# Design review: a minibinder against a NUDIX hydrolase

The target was a NUDIX hydrolase from Bacteria candidate phyla.

Target sequence: MKSENQLINESKQKDLYFVAVKLFIRDGDKLLIIHDVFGEWDLPGGRIKKTEFNVPLESIIERKINEELGTEFKCEVSKPNQIFFRVERKEWGLDSQIVHIFAVGYDAHYKSGKVKLGEYHDKMEWVDINNFKPEDYFTGGWLTGVKEYLNIANETLGFS

Starting binder sequence: HDPDDVVVAILDEGDGGFSVVAMVFPDDADDGDTDDIVAVAVQPASADADDDDAVGEAILEALERLSEQLRQ

Here is the predicted structure of the unmutated complex.
Amino acid sequence: MKSENQLINESKQKDLYFVAVKLFIRDGDKLLIIHDVFGEWDLPGGRIKKTEFNVPLESIIERKINEELGTEFKCEVSKPNQIFFRVERKEWGLDSQIVHIFAVGYDAHYKSGKVKLGEYHDKMEWVDINNFKPEDYFTGGWLTGVKEYLNIANETLGFS
Amino acid sequence: HDPDDVVVAILDEGDGGFSVVAMVFPDDADDGDTDDIVAVAVQPASADADDDDAVGEAILEALERLSEQLRQ
């Protein structure tokens, strides 16, 4: 078994993943999705920054909600419900670099307030999880993560 | 790289194990100078590197431990 220092040194030579927190925000059977100004559908949330490691995870989530959905939008994040999935995407920018993202998805329940989209998003939609075709909106790893979420939600609803 | 981002490496041991290393760069570190990074490694007892649930749990543990180091 390798020591911690050996693992740290080894990691310097590997492909690195950004870590993103993503929210599956529900209002009953509706799931909130948002569309960015670069033409892609996405989930509310974003990458974790090192300046955020001295604050609780809930504060990071609240920041992303305020930035992307507005300060009037309120929801309650469920714990410990997480969905983990990997994403490769082209980074929008000067050189369109491919980045690796490891996404941690959390359930959330809509409480109140209007959506006021932030600067980098131009559309939102409450989609019906029972009738929604995720392939019409998402591609790549986001599609994989949303499909996994829908599969879990259908298993839960199967009790009803 | 955005120097404010948190990154992780997933190290596949190949024989049914893996390790996660979570890393940040100090605020005034040179991007090319990896000797100044703050890092934590987590080695789950037995799991497959293709098991996203196991990897995700290890990442969350590593991030929590990294957070404790950065608060000091």
């Amino acid at each position: 078994m390798k020591s911690e220092n050996q693992l740290i040194n080894e990691s310097k030579q590997k492909d690195l993943y950004f870590v993103a927190v993503k929210l599956f925000i529900r209002d009953g059977d509706k799931l909130l999705i948002i569309h960015d100004v670069f033409g892609e559908w996405d989930l509310p949330g974003g990458r974790i920054k090192k300046t955020e490691f001295n604050v609780p995870l809930e504060s990071i989530i609240e920041r992303k909600i305020n930035e992307e959905l507005g300060t009037e939008f309120k929801c309650e994040v469920s714990k410990p419900n997480q969905i983990f999935f990997r994403v490769e995407r082209k980074e929008w920018g000067l050189d369109s670099q491919i980045v690796h993202i490891f996404a941690v998805g959390y359930d959330a329940h809509y409480k109140s307030g209007k959506v006021k989209l932030g600067e980098y998003h131009d559309k939102m939609e409450w989609v019906d999880i029972n009738n929604f075709k995720p392939e019409d909106y998402f591609t790549g790893g986001w599609l994989t993560g949303v499909k996994e979420y829908l599969n879990i939600a259908n298993e839960t609803l199967g009790f009803s | 790289h955005d120097p404010d981002d948190v990154v992780v490496a997933i190290l596949d041991e190949g024989d049914g194990g893996f390790s996660v290393v979570a890393m940040v760069f100090p605020d005034d570190a040179d991007d090319g100078d990896t000797d100044d990074i703050v890092a934590v490694a987590v080695q789950p007892a037995s799991a497959d590197a293709d098991d996203d649930d196991a990897v995700g749990e290890a990442i969350l543990e590593a991030l929590e431990r990294l957070s404790e180091q950065l608060r000091q």

Every structure and every effect on binding described here came from computation, and none was measured in an experiment.

## Round 1: E57R and L70M

E57R in the binder's helix and L70M in its C-terminal loop together left predicted binding essentially unchanged, so the starting design remained the baseline. Arg57 lay against target Phe84 as the glutamate had, and Met70 took over the leucine's contact with target Phe53. Binder Leu11 lost touch with target Ser11, and binder Leu63 with target Phe53. Both substitutions retained an aliphatic stretch that can rest on an aromatic ring, which may explain why the pair was tolerated.

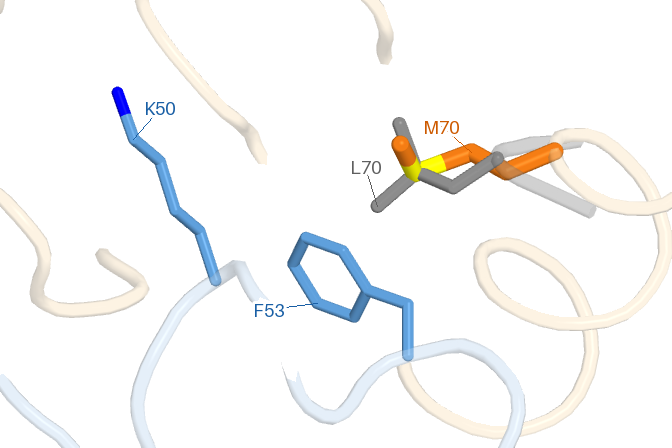
L70M beside target Lys50 and Phe53, with the old side chain in gray, the new one in orange and the target's residues in blue. Each close-up shows one of several predicted models, with close polar atoms joined by dashes; the description keeps to bonds found in a majority of the models.

## Round 2: L60A

With the helix substitution L60A, computed binding went down sharply, and the baseline was kept. Binder Leu60 had rested against target Phe84. The variant could not be placed reliably on the target, so its contacts were unknown. A methyl group probably could not reach the hydrophobic surface that the leucine had covered.

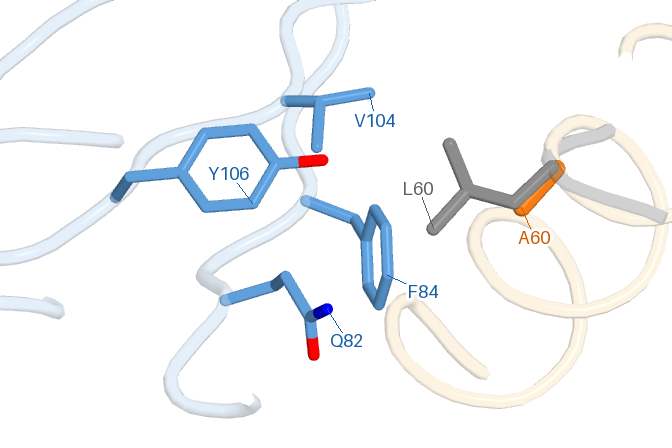
L60A laid onto the earlier design's pose, with target Gln82, Phe84, Val104 and Tyr106.

## Round 3: E57M and I59F

Combining E57M and I59F in the helix greatly reduced predicted binding, and neither was carried forward. In the baseline, binder Glu57 met target Phe84, while binder Ile59 sat against target Val19 and Phe102. The variant gave no trustworthy model of the complex. A phenyl ring may have been too bulky for the isoleucine's space, but the two substitutions were not tested separately.

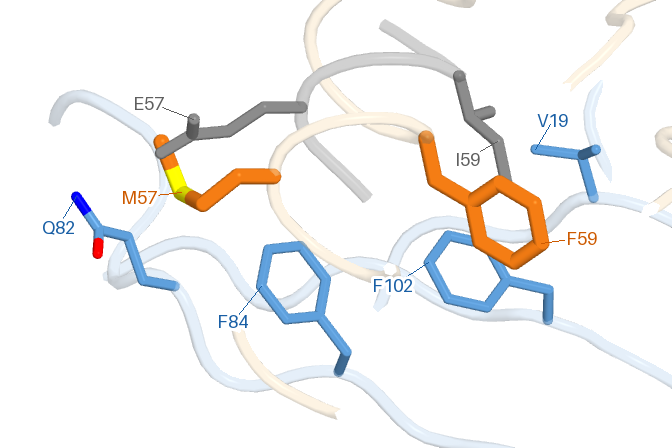
I59F and E57M with target Val19, Gln82, Phe84 and Phe102.

## Round 4: A49P

A49P, in the loop before the helix, made little difference to computed binding and was not adopted. Binder Ala49 had formed a backbone hydrogen bond to target Arg86, and Pro49 preserved it. Because that contact used the main chain, the side chain's identity may have mattered little.

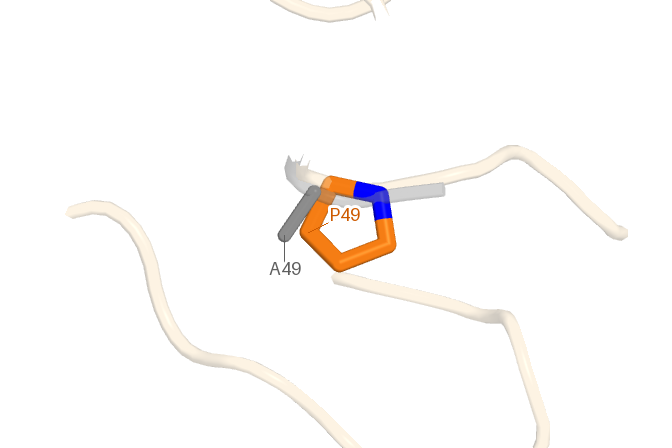
A49P, with no target residue near enough to be drawn.

## Round 5: D5G

With D5G in the binder's N-terminal loop, computed binding went up sharply, and the variant became the baseline. Binder Asp5 had leaned on target Phe18 and formed a salt bridge with target Arg47. Gly5 only grazed target Phe18, Ile48, Lys49 and Lys50.

The gains appeared nearby: binder Pro3 reached target Phe18, and binder Val6 added a main-chain hydrogen bond with target Val19. Meanwhile, binder Asp4 lost its backbone bond with target Lys50, and binder Val8 and Thr34 lost contact with target Tyr17 and Lys12, respectively. Glycine's small size and conformational freedom probably let the segment pair more fully with the target's strand, outweighing the salt bridge.

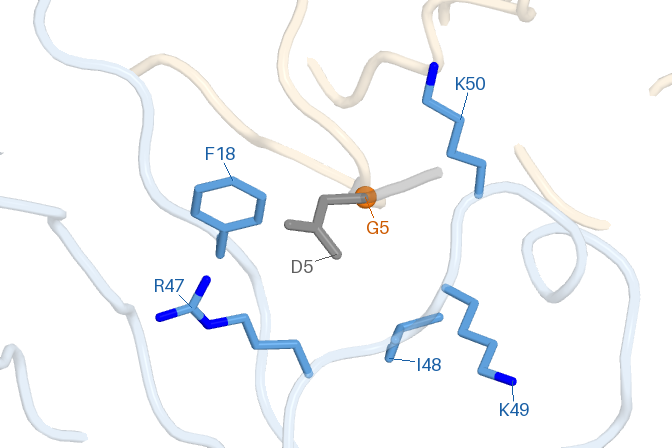
D5G with target Phe18, Arg47, Ile48, Lys49 and Lys50.

## Round 6: P26K and I59V

P26K, in the loop after the second strand, and I59V, in the helix, together improved predicted binding, and both joined the baseline. Binder Pro26 had only brushed target Lys50, whereas Lys26 made a backbone hydrogen bond to it. Val59 kept the isoleucine's contacts with target Val19 and Phe102. Binder Phe25 also gained contact with target Leu16, and binder Ala39 with target Phe53. Removing the proline ring may have let the loop settle against the target, although neither substitution could be credited alone.

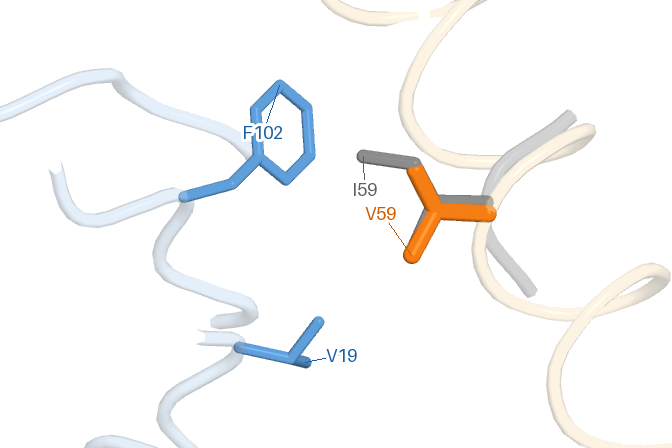
I59V with target Val19 and Phe102.

## Round 7: V7R

V7R, in the binder's first strand, reduced predicted binding and was dropped. Val7 had touched target Leu16, Tyr17 and Phe18. Arg7 kept Leu16 and Phe18 but missed Tyr17, and binder Pro3 came away from target Phe18. A compact, beta-branched side chain that favors strands seemed to suit this hydrophobic stretch better than a long, charged one.

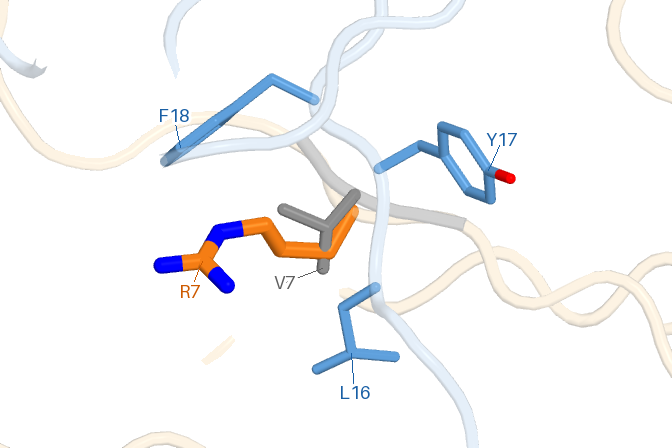
V7R with target Leu16, Tyr17 and Phe18.

## Round 8: G5D

When G5D restored the original loop residue, computed binding went down steeply, so Gly5 stayed. Binder Asp5 again touched target Phe18 and bridged to target Arg47, and binder Asp4 recovered its backbone bond with target Lys50. Among the losses were the gains of round 5: binder Pro3 against target Phe18, and the main-chain bond from binder Val6 to target Val19. This reversal supported the inference that strand pairing mattered more here than the charge pair.

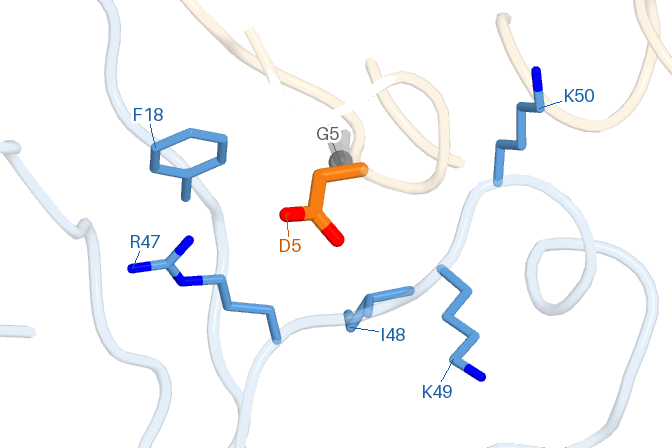
G5D with target Phe18, Arg47, Ile48, Lys49 and Lys50.

## Round 9: D52N

The helix substitution D52N left predicted binding about level, and the baseline stood. Binder Asp52 had formed a salt bridge with target Arg86. Asn52 hydrogen-bonded to that arginine instead and nestled against both it and target Phe84. The neutral amide's contacts apparently made up for the missing charge.

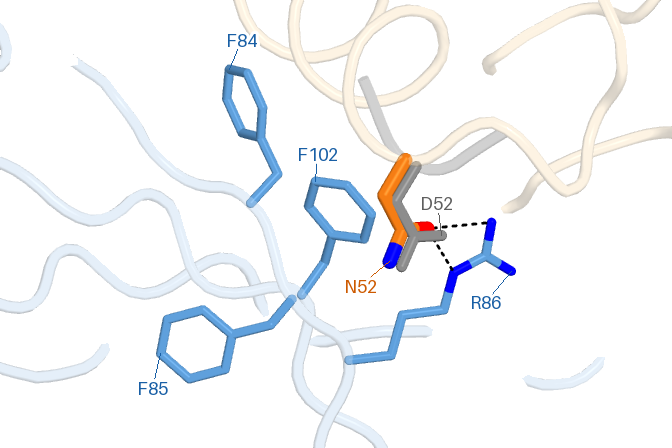
D52N with target Phe84, Phe85, Arg86 and Phe102.

## Round 10: L70Y

After L70Y in the C-terminal loop, computed binding hardly moved, and leucine was retained. In this baseline, binder Leu70 only skimmed target Phe53, while Tyr70 made fuller contact. Binder Leu60 also reached target Pro80, and binder Leu63 met target Val19 and Ile48. The contacts did not explain why this extra packing brought no benefit.

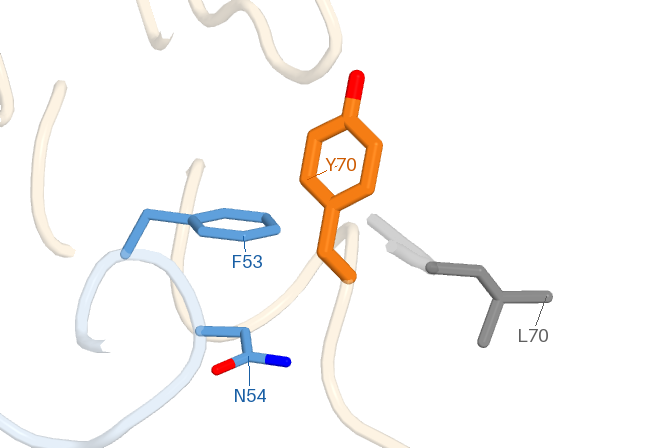
L70Y with target Phe53 and Asn54.

## Round 11: G17R and T34V

Two loop substitutions, G17R and T34V, had no appreciable effect on predicted binding and were not kept. Binder position 17 made no lasting contact with the target as either glycine or arginine. Binder Thr34 had none either, and Val34 merely brushed target Lys12. Both positions appeared too peripheral to contribute much.

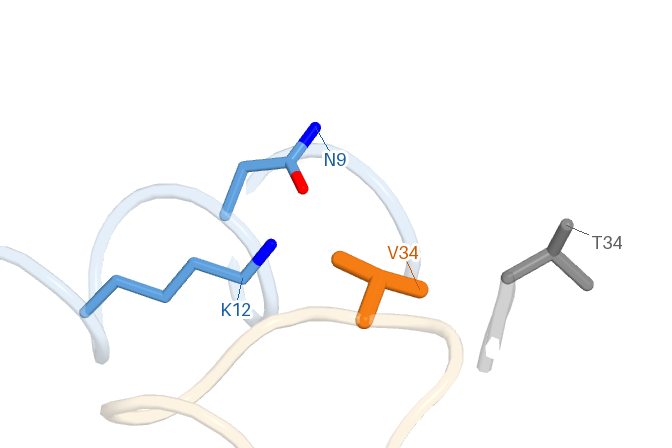
T34V with target Asn9 and Lys12, the old binder laid onto the new pose.

## Round 12: V7W

V7W in the first strand sent computed binding far down, and the baseline kept its valine. Trp7 still touched target Leu16, Tyr17 and Phe18, but contacts elsewhere shifted. Binder Pro3 left target Phe18, binder Val59 left target Val19, and binder Lys26 lost its backbone bond to target Lys50. New contacts, including binder Val8 with target Tyr17 and binder Met23 with target Leu16, did not compensate. The large indole probably nudged the binder out of its close fit.

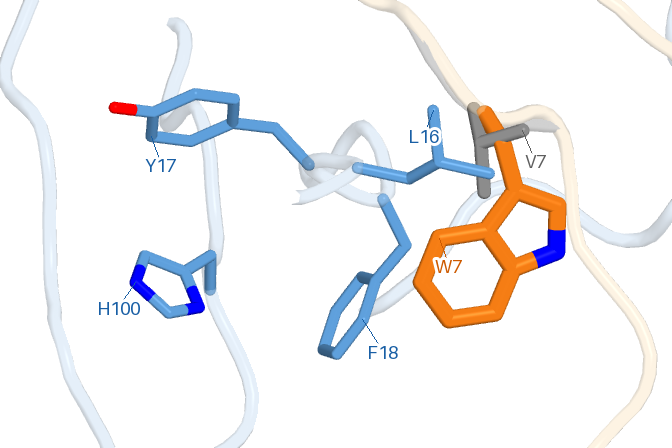
V7W with target Leu16, Tyr17, Phe18 and His100.

## Round 13: V8W and L66W

With V8W in the first strand and L66W in the helix, predicted binding was greatly reduced, and both were discarded. Trp8 retained the valine's main-chain bond with target Tyr17 and its contact with target Val19. Trp66 stayed against target Phe53, as the leucine had, and added a hydrogen bond to its backbone. However, binder Ile10 lost target Tyr17, and binder Ser67 lost target Asn54. The added bulk may have displaced these neighbors, though either tryptophan, or both, could have been responsible.

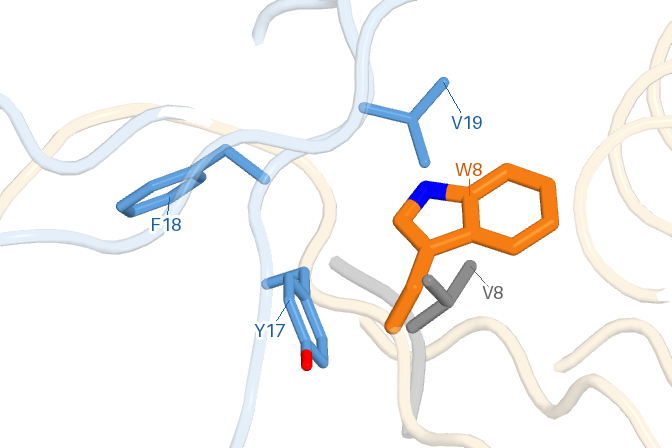
V8W with target Tyr17, Phe18 and Val19.

## Round 14: D27L

D27L, in the loop after the second strand, caused a large reduction in predicted binding and was rejected. Binder Asp27 had formed a salt bridge with target Lys50, whereas Leu27 found no stable partner. The backbone bond from binder Phe25 to the same lysine also disappeared. The carboxylate probably helped hold the loop and the lysine together, which a hydrophobic side chain could not do.

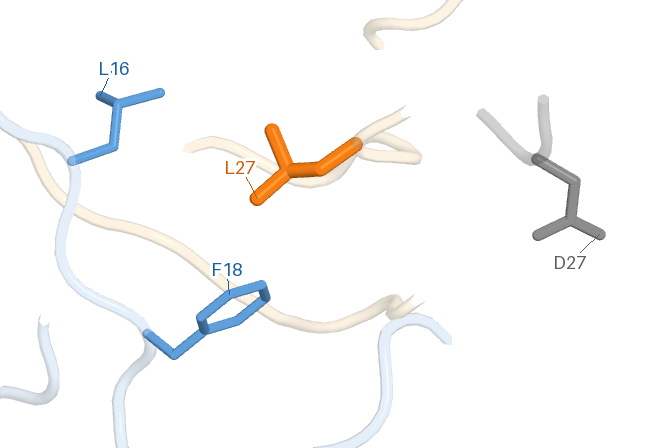
D27L with target Leu16 and Phe18, the old binder laid onto the new pose.

## Round 15: S19G

Following S19G in the second strand, computed binding went down, so serine stayed. Neither residue at this binder position was in steady contact with the target. Even so, binder Lys26 lost its backbone bond to target Lys50, and binder Ala39 lost target Phe53. Glycine tends to destabilize beta strands, so a loosened sheet was a plausible indirect cause.

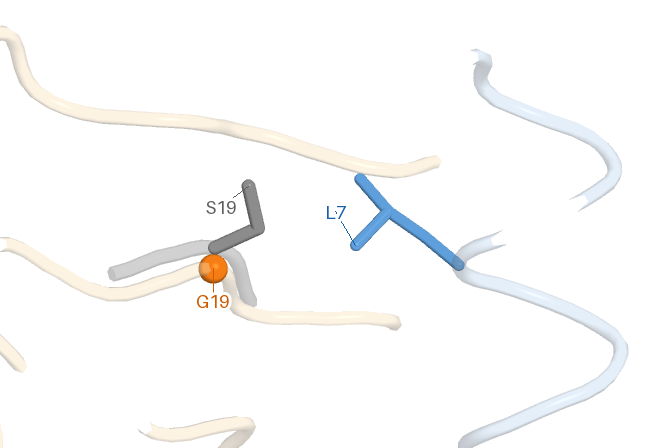
S19G with target Leu7.

## Round 16: T34V and D52N

Pairing the loop substitution T34V with the helix substitution D52N left predicted binding much as it was, and the baseline did not change. Binder position 34 had no persistent target contact before or after. Asn52 again replaced the salt bridge to target Arg86 with a hydrogen bond and lay against target Phe84 and Arg86, consistent with round 9.

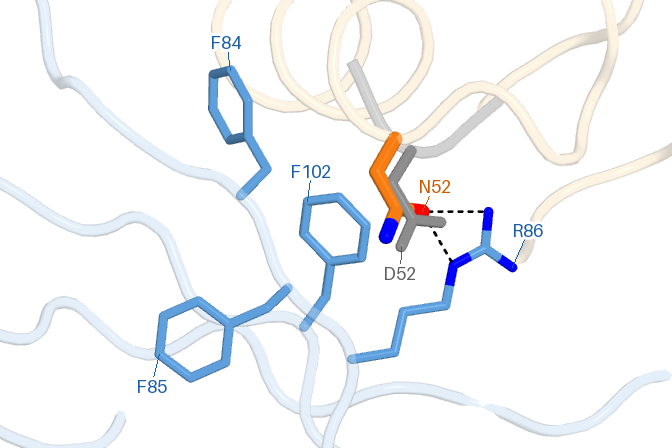
D52N with target Phe84, Phe85, Arg86 and Phe102.

## The final design

The best design was the baseline set in round 6. It carried D5G, P26K and I59V, its interface was modelled with confidence, and its predicted binding was greatly improved over the start.

Final binder sequence: HDPDGVVVAILDEGDGGFSVVAMVFKDDADDGDTDDIVAVAVQPASADADDDDAVGEAVLEALERLSEQLRQ

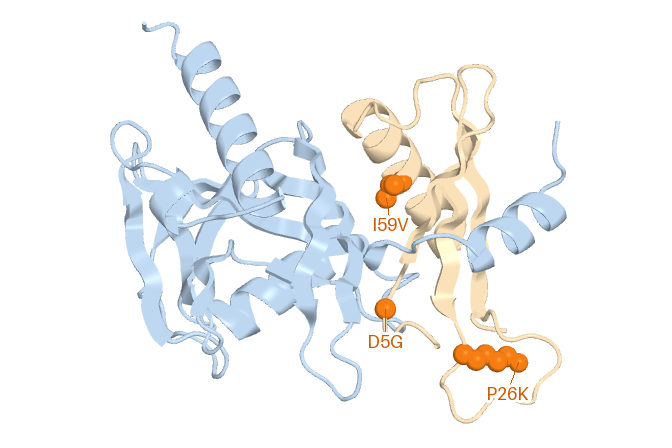
The whole final complex, with the target in pale blue, the binder in pale orange and the side chains that differ from the start as orange spheres.

## What this target wants from a binder

The predictions favored close main-chain pairing, with binder Val6 bonded to target Val19 and Ile48, and binder Val8 to target Tyr17. Glycine at binder position 5 appeared to enable the fuller pairing and was much preferred to aspartate, despite the latter's salt bridge. At binder position 7, compact valine did better than arginine or tryptophan.

Around target Lys50, they favored an acidic residue at binder position 27, alongside backbone bonds from binder Phe25 and Lys26. In the binder's helix, position 60 appeared to need a leucine-sized hydrophobe against target Phe84 and Val104, while a modest aliphatic residue at position 59 fitted target Val19 and Phe102. The benefit of binder Lys26 and Val59 was established only as a pair.

The predictions argued against glycine at binder strand position 19 and against the combinations V8W with L66W and E57M with I59F. The substitutions tried at binder positions 17, 34, 49, 52 and 70 were tolerated without gain. Overall, they favored preserving a close backbone fit over adding large aromatic side chains.